The target is a putative addiction module toxin from Protochlamydia, possibly a single domain of it: MKRYKLKFDCDLKKILSKIPKYDGVLLRKRMTLLEEDPRPNGALKLKGQDNSYRIRCGKYRIIYEIKDNELIVLIIDVDSRKDVYKGL

The starting binder is an antibody Fv: VH: EVQLVQSGAEVKKPGESLKISCQAFGYSFTDYDMEWIRQMPGQGLEWIGLIDPDDSLTNYNENFKGQATLSADKSSSTAYLQWSSLKASDTAMYFCARTYNDMEGVNVLDYWGQGTMVTVSS VL: DVVMTQTPLSLPVTPGEPASISCTSGQSLLLSNGLIALHWYLQKPGQSPKLLIYKLSNRFSGVPDRFSGSGSGTDFTLKISRVEAEDVGVYFCSQSKTWPWTFGQGTKLEIK

The site centres on a basic patch of the target (Arg54, Arg56, Arg61), flanked by a loop carrying Asn41 and Leu44 and a helix carrying Leu26 and Leu33. Binder residues are marked HC (heavy chain) or LC (light chain) and numbered sequentially along each chain; unmarked residues are the target's. Every structure here is a model and every outcome a prediction, with nothing measured. Each trial is compared with the baseline, the best design so far.

HC Asn101, in CDR-H3, lies against Arg56 and hydrogen-bonds backbone to backbone with Gly58, while HC Tyr100 and framework LC Tyr54 make no lasting contact. Do HC p.Tyr100Ile, HC p.Asn101Asp and LC p.Tyr54Met together improve recognition of the target? No, predicted recognition worsens. The complex cannot be modelled reliably, so contacts offer no explanation and no single change can be blamed.

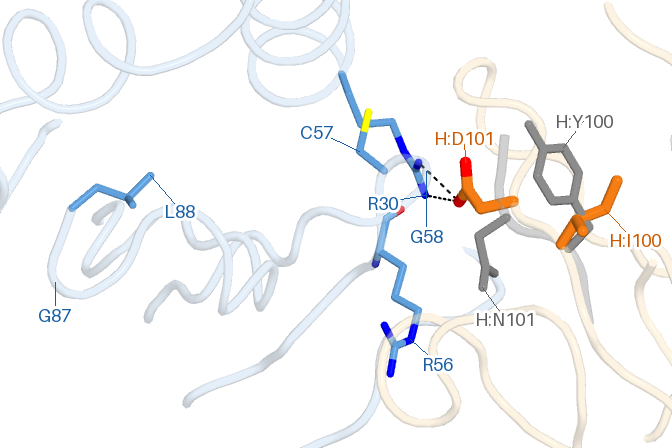
HC p.Asn101Asp and HC p.Tyr100Ile near Arg56, Gly58 and Leu88, with old side chains gray, new ones orange and target residues blue. The close-ups each come from a single predicted structure, whose polar contacts are dashed; the text goes by what most predictions agree on, which may be fewer bonds.

HC Asp52, in CDR-H2, forms salt bridges with Arg54 and Arg56. Can you tell whether HC p.Asp52Trp damages the interface? Yes, predicted binding suffers badly. No dependable pose emerges. A bulky, neutral indole cannot replace the charge pairing and probably crowds the arginines.

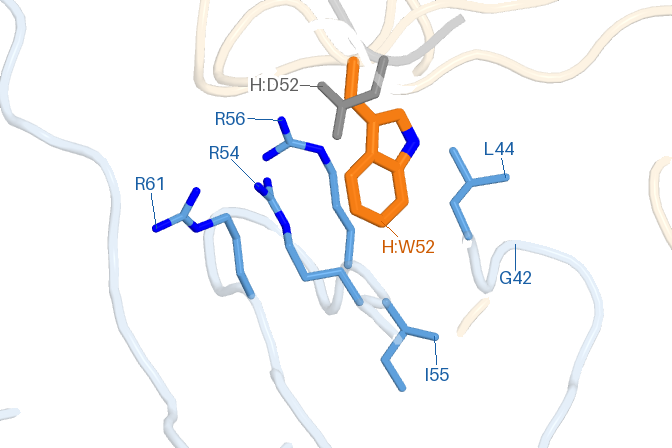
HC p.Asp52Trp with Arg54, Arg56 and Arg61.

LC Ser32, in CDR-L1, hydrogen-bonds to Glu36. Would LC p.Ser32Thr tighten or loosen the grip on the target? Loosen it, the model predicts. The threonine only grazes Leu33 and Glu36, and LC Trp99 loses its packing against Asn41. The added methyl may turn the hydroxyl away from its partner.

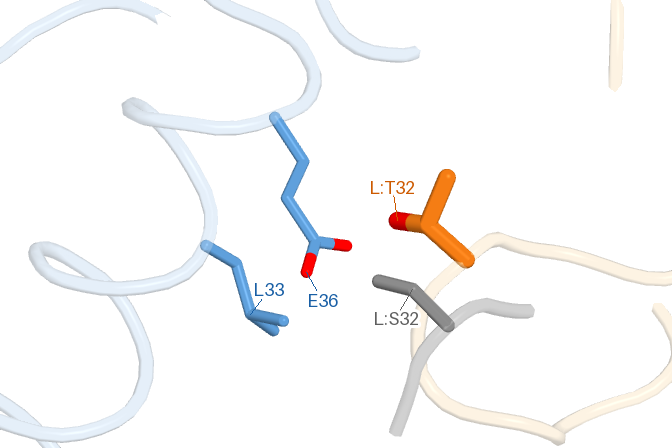
LC p.Ser32Thr with Leu33 and Glu36.

HC Leu57, in CDR-H2, rests against Leu44, Leu46 and Lys47. Is binding impaired by HC p.Leu57Phe? Yes, it is predicted to be severely impaired. The model finds no convincing placement. Although the neighbouring leucines are hydrophobic, a broad, rigid ring may not fit beside them.

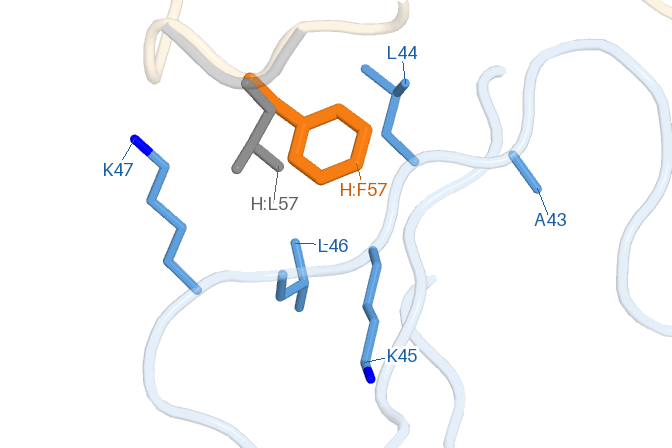
HC p.Leu57Phe overlaid on the baseline pose, with Leu44, Leu46 and Lys47.

HC Gly26 and HC Tyr27, in CDR-H1, have no stable target contact, and LC Ser96, in CDR-L3, skims Asn41. Do HC p.Gly26Ala, HC p.Tyr27Phe and LC p.Ser96Thr confer better recognition? No, computed recognition declines. Both HC positions stay off the target. LC Thr96 and LC Lys97 gain backbone hydrogen bonds to Asn41, while LC Trp99 stops packing there. These mixed shifts leave the decline unexplained.

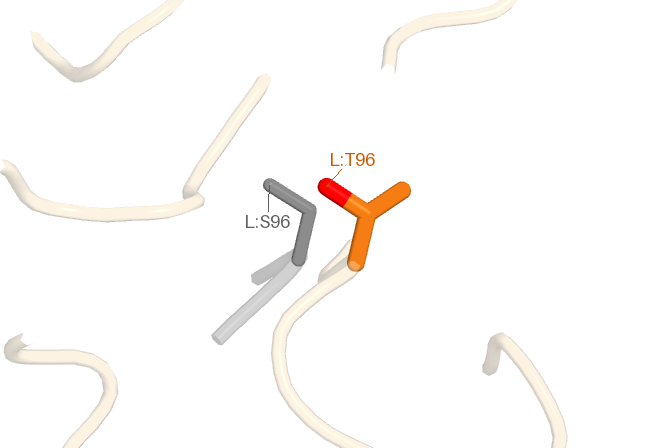
LC p.Ser96Thr, with no target residue near enough to draw.

HC Asn101 still sits against Arg56, its backbone paired with Gly58. Does HC p.Asn101Ser damage the interface? No, it is predicted to benefit binding, and it enters the baseline. Serine keeps both contacts, HC Asp31 now packs against Arg81, and LC Trp99 draws away from Asn41 and Gly42. A smaller side chain may let CDR-H3 settle more comfortably.

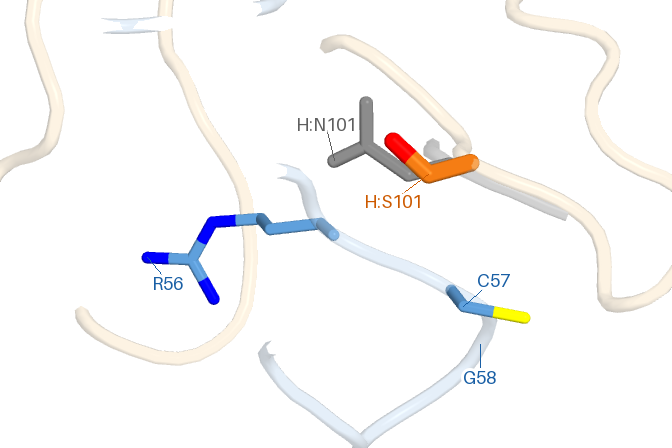
HC p.Asn101Ser with Arg56, Cys57 and Gly58.

In CDR-L1, LC Asn33 leans on Leu33 and LC Ala37 has no regular contact; in CDR-L3, LC Trp99 now just brushes Asn41. Would LC p.Asn33Lys, LC p.Ala37Val and LC p.Trp99Ser tighten or loosen the grip? Tighten it, by prediction, so all three are carried forward. The new residues scarcely touch the target, with only LC Ser99 grazing Pro40 and Asn41. Elsewhere, HC Tyr32 gains Tyr85, HC Tyr100 gains Lys86, HC Asp55 replaces HC Asp33 in bridging Arg54, and HC Met103 loses Leu27. The benefit may come from reseating the heavy chain, though no change is isolated.

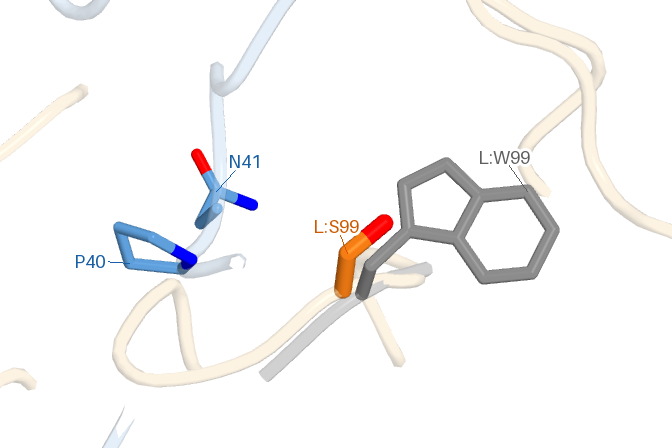
LC p.Trp99Ser with Pro40 and Asn41.

HC Ser101 contacts Arg56 and bonds through its backbone to Gly58 and Tyr85. LC Leu31, in CDR-L1, meets Leu33, and LC Ser61, in CDR-L2, skims Leu88. Is binding impaired by HC p.Ser101Ile, LC p.Leu31Arg and LC p.Ser61Thr? Yes, heavily, in the prediction. No trustworthy pose results. Branched isoleucine could crowd the backbone pairing, or arginine could suit Leu33 poorly; the trial cannot separate these possibilities.

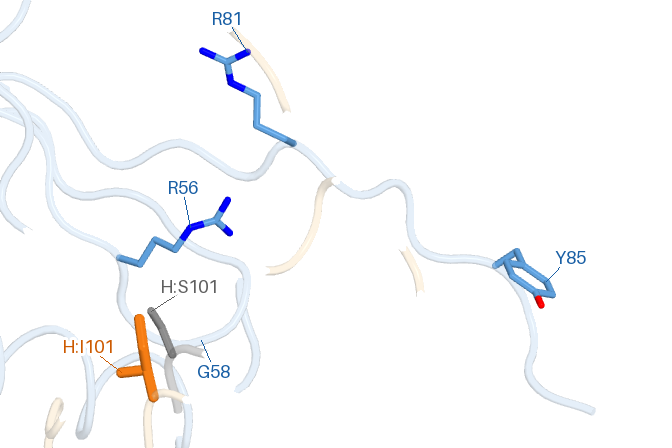
HC p.Ser101Ile with Arg56, Gly58, Arg81 and Tyr85.

HC Leu57 touches Leu44, Leu46 and Lys47. In CDR-H3, HC Tyr100 lies along the tail from Tyr85 to Leu88, hydrogen-bonding to the Lys86 backbone, and HC Asp102 pairs backbones with Gly58. Do HC p.Leu57Asp, HC p.Tyr100Phe and HC p.Asp102Leu improve recognition? No; predicted recognition is essentially unaffected, and the baseline stands. HC Asp57 keeps the leucine contacts and bonds to the Lys47 backbone. HC Phe100 retains the packing without the hydrogen bond, and HC Leu102 keeps Gly58 and adds Leu88. HC Asp33 regains Arg54, but HC Asp54 and HC Asp55 lose salt bridges, so gains and losses may cancel.

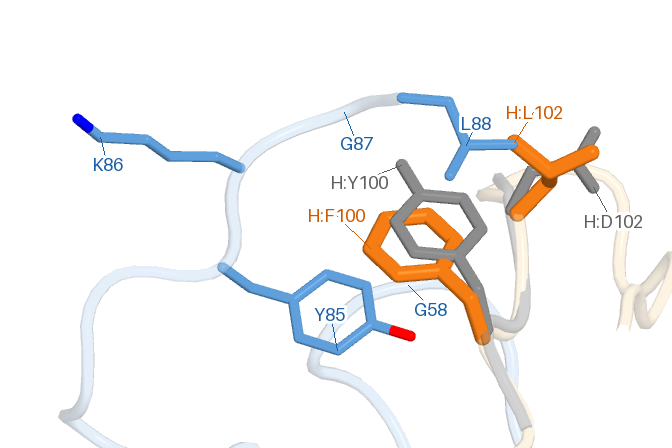
HC p.Tyr100Phe and HC p.Asp102Leu with Gly58, Tyr85, Lys86 and Leu88.

HC Asp55, in CDR-H2, bridges to Arg54, HC Tyr100 covers the tail, and HC Ser101 engages Arg56, Gly58 and Tyr85. Would you expect HC p.Asp55Tyr, HC p.Tyr100Ala and HC p.Ser101Arg to damage the interface? Yes, modelled binding suffers greatly. The pose shifts: HC Tyr55 meets Leu46, Arg61 and Ile63, HC Ala100 loses the tail, and HC Arg101 lies against Gly58 and Lys59 without the backbone bonds. HC Met103 also loses Asp23 and Tyr60. Removing the ring and bringing positive charge to a basic surface could both contribute.

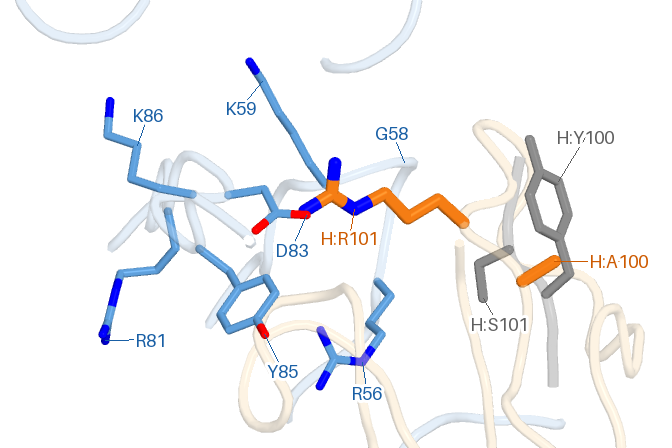
HC p.Ser101Arg and HC p.Tyr100Ala with Arg56, Gly58, Lys59, Tyr85 and Lys86.

HC Asp31, in CDR-H1, bonds through its backbone to Arg56. In CDR-H2, HC Leu50 rests on Leu44, and HC Asp52 now bridges Arg54, Arg56 and Arg61. Would HC p.Asp31Asn, HC p.Leu50Val and HC p.Asp52Lys tighten or loosen the grip? The predicted grip loosens. HC Asn31 adds contacts with Arg81 and Asp83, but the shorter HC Val50 hardly reaches Leu44. HC Lys52 forfeits the salt bridges and puts positive charge near Arg61, a plausible cause, though not an isolated one.

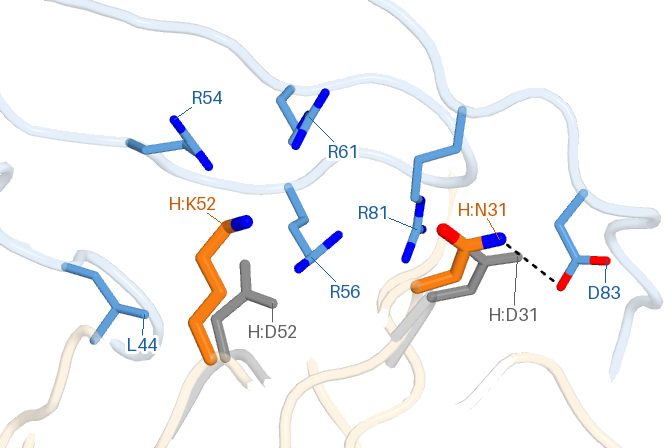
HC p.Asp31Asn and HC p.Asp52Lys with Arg54, Arg56, Arg61, Arg81 and Asp83.

HC Leu57 lies against Leu44, Leu46 and Lys47, HC Glu104 in CDR-H3 grazes Arg30 and Cys57, and LC Pro100 in CDR-L3 has no persistent contact. Is binding impaired by HC p.Leu57Gln, HC p.Glu104Asp and LC p.Pro100Asn? Not at all; predicted binding is enhanced, and all three join the baseline. HC Gln57 keeps the same neighbours, while HC Asp104 and LC Asn100 touch the target only lightly. HC Asp31 gains a bond to the Asp83 backbone, HC Asp33 takes Arg54 back from HC Asp55, and LC Ser96 packs against Asn41. The gain may be indirect and belongs to the set.

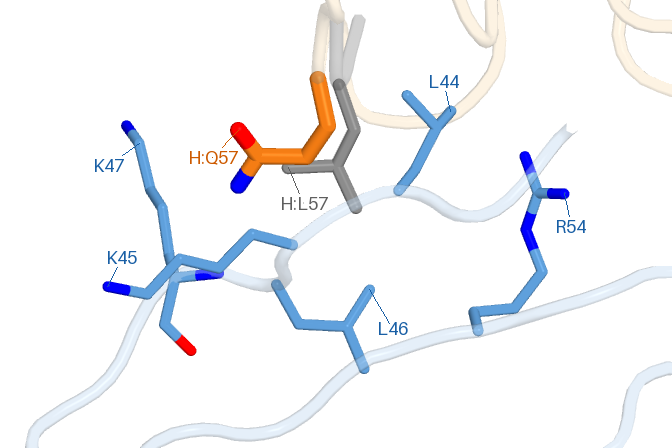
HC p.Leu57Gln with Leu44, Leu46, Lys47 and Arg54.

HC Thr30, in CDR-H1, now only skims Arg56 and Arg81. Does HC p.Thr30Lys improve recognition? No; computed recognition stays about level, and the change is not kept. Lysine just brushes Arg56, and HC Asp31 loses its bond to Asp83. This peripheral side chain probably has room to keep its charge away from the arginines.

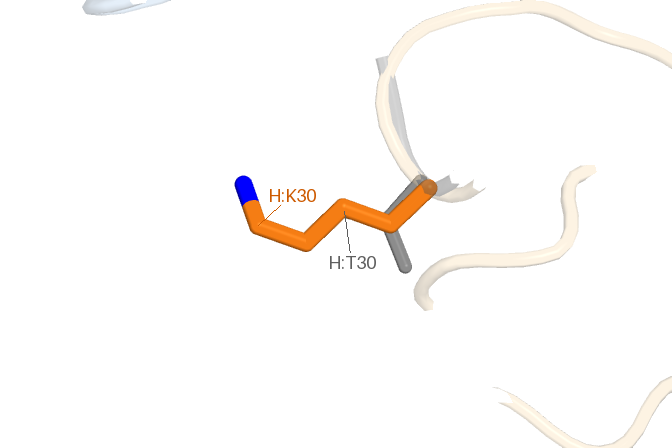
HC p.Thr30Lys, with no target residue within drawing range.

HC Ser101 holds Arg56, Gly58 and Tyr85, HC Asp104 grazes Leu26, Arg30 and Cys57, and LC Ser99 brushes Arg39 through Asn41. Can you tell whether HC p.Ser101Asn, HC p.Asp104Glu and LC p.Ser99Thr damage the interface? Yes, binding is predicted to suffer. HC Asn101 bonds to the backbone from Arg56 to Gly58 but loses Tyr85, HC Glu104 remains marginal, and LC Thr99 bonds to the Arg39 backbone. CDR-H1 loses contacts with Asp83. The result fits the earlier preference for HC Ser101, although the other changes may contribute.

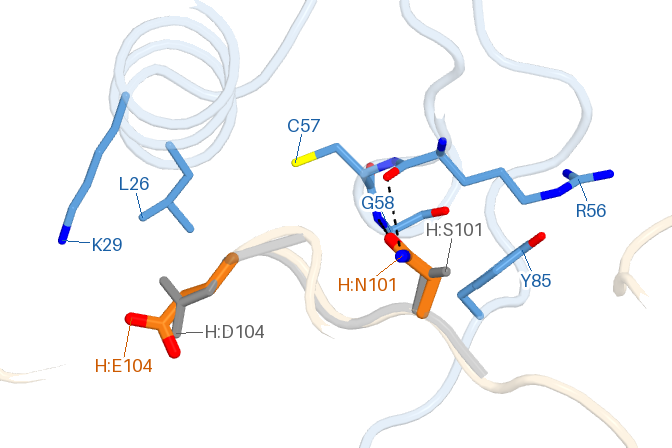
HC p.Ser101Asn and HC p.Asp104Glu with Leu26, Lys29, Arg56, Gly58 and Tyr85.

HC Asn107, in CDR-H3, hydrogen-bonds to the side chain and backbone of Asn41. Would HC p.Asn107Arg tighten or loosen the grip? It is expected to loosen it. Arginine still bonds to Asn41 and packs against it and Gly42, but the bond to the Asn41 backbone goes, as does the backbone pairing from LC Thr98. Its charge also approaches Arg54. These costs seem to outweigh a new salt bridge between HC Asp31 and Arg81.

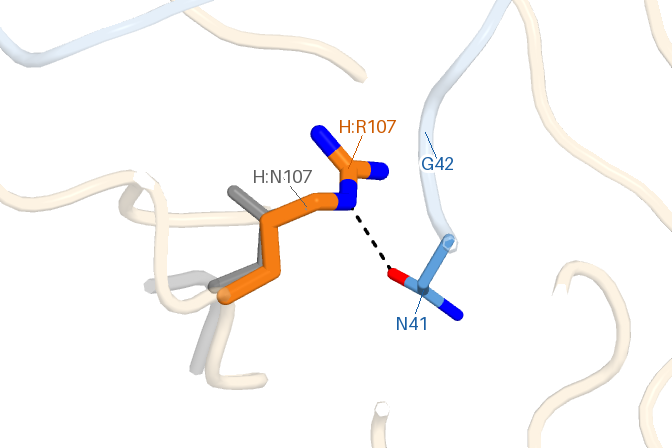
HC p.Asn107Arg with Asn41 and Gly42.

HC Asp31 contacts Arg56, Arg81 and Asp83, HC Tyr32 in CDR-H1 lies against Tyr85, and HC Asp52 bridges Arg54 and Arg56. Is binding impaired by HC p.Asp31Gln, HC p.Tyr32Leu and HC p.Asp52Glu? Yes, the model has it impaired. HC Gln31 keeps similar partners, but HC Leu32 loses Tyr85. HC Glu52 extends its bridges to Arg61 and Arg81, while HC Asp33 loses Arg54 and HC Asp54 loses Arg61. The longer acid may merely displace its neighbours, and the missing aromatic contact may also matter.

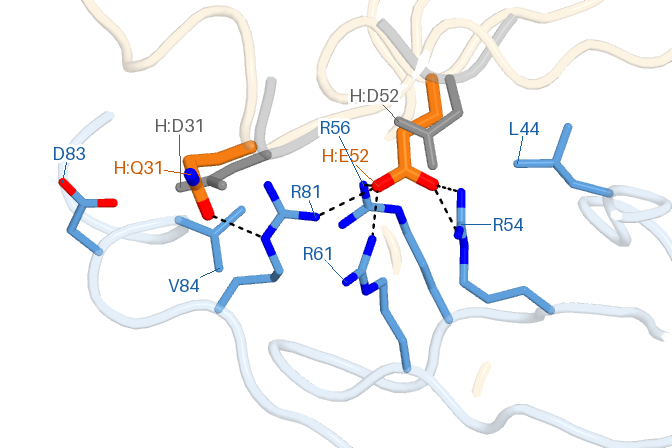
HC p.Asp31Gln and HC p.Asp52Glu with Arg54, Arg56, Arg61, Arg81 and Asp83.

HC Ser28, in CDR-H1, touches Asp83, LC Leu31 touches Leu33, and LC Tyr54 now meets Leu88. Do HC p.Ser28Arg, LC p.Leu31Phe and LC p.Tyr54His improve recognition? No; predicted recognition is much the same, so the baseline stays. Each keeps its partner, and LC Phe31 also reaches Arg30. HC Arg28 forms no salt bridge with Asp83. These positions appear to accommodate some variation.

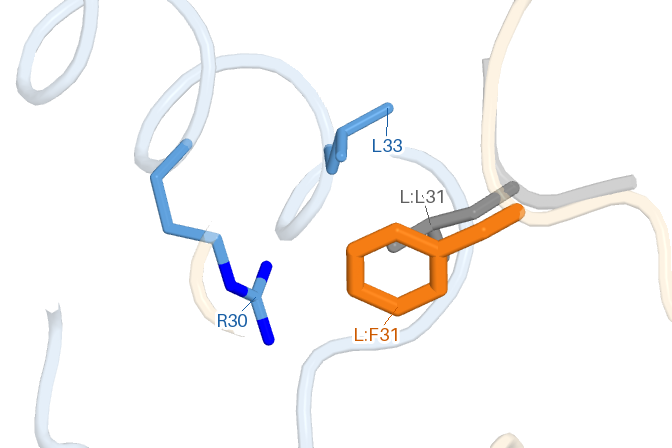
LC p.Leu31Phe with Arg30 and Leu33.

The best design carries HC p.Leu57Gln, HC p.Asn101Ser, HC p.Glu104Asp, LC p.Asn33Lys, LC p.Ala37Val, LC p.Trp99Ser and LC p.Pro100Asn. It is predicted to bind far better than the starting design, with a confidently modelled interface.

Its sequence is: VH: EVQLVQSGAEVKKPGESLKISCQAFGYSFTDYDMEWIRQMPGQGLEWIGLIDPDDSQTNYNENFKGQATLSADKSSSTAYLQWSSLKASDTAMYFCARTYSDMDGVNVLDYWGQGTMVTVSS VL: DVVMTQTPLSLPVTPGEPASISCTSGQSLLLSKGLIVLHWYLQKPGQSPKLLIYKLSNRFSGVPDRFSGSGSGTDFTLKISRVEAEDVGVYFCSQSKTSNWTFGQGTKLEIK

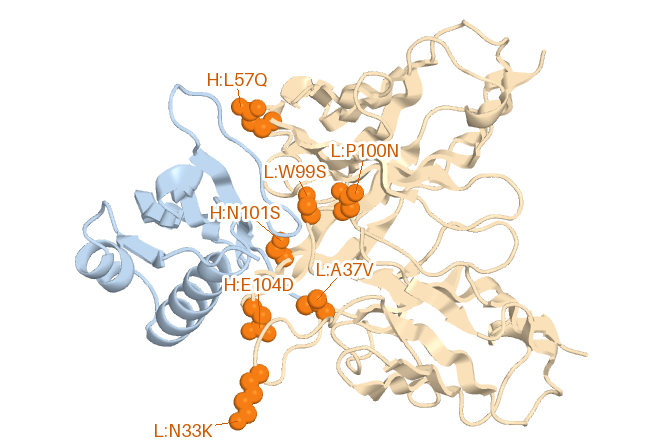
The whole final complex, with the target pale blue, the binder pale orange and side chains that differ from the start as orange spheres.

The predictions favor short acids facing the target's arginines: HC Asp33 and HC Asp52 against Arg54 and Arg56, and HC Asp54 against Arg61. They favor a small residue at HC 101, where the backbone meets Gly58 and Tyr85, and aromatic rings at HC 32 and HC 100 against the tail, though the rings are tested only in combinations. HC Asn107 and the CDR-L3 backbone hold Asn41. Hydrophobic packing comes from HC Leu50 on Leu44 and from HC Met103, never varied, beside Leu26 and Tyr60. HC 57 accepts leucine or, alongside other changes, a slim polar side chain.

The predictions argue against tryptophan at HC 52, phenylalanine at HC 57, arginine at HC 107 and, in the starting design, threonine at LC 32. Designs with positive charge at HC 52 or HC 101 also fare worse, whereas the peripheral HC 28 and HC 30 tolerate it. Above all, the predictions favor preserving the central salt bridges and backbone pairing over simply adding contacts.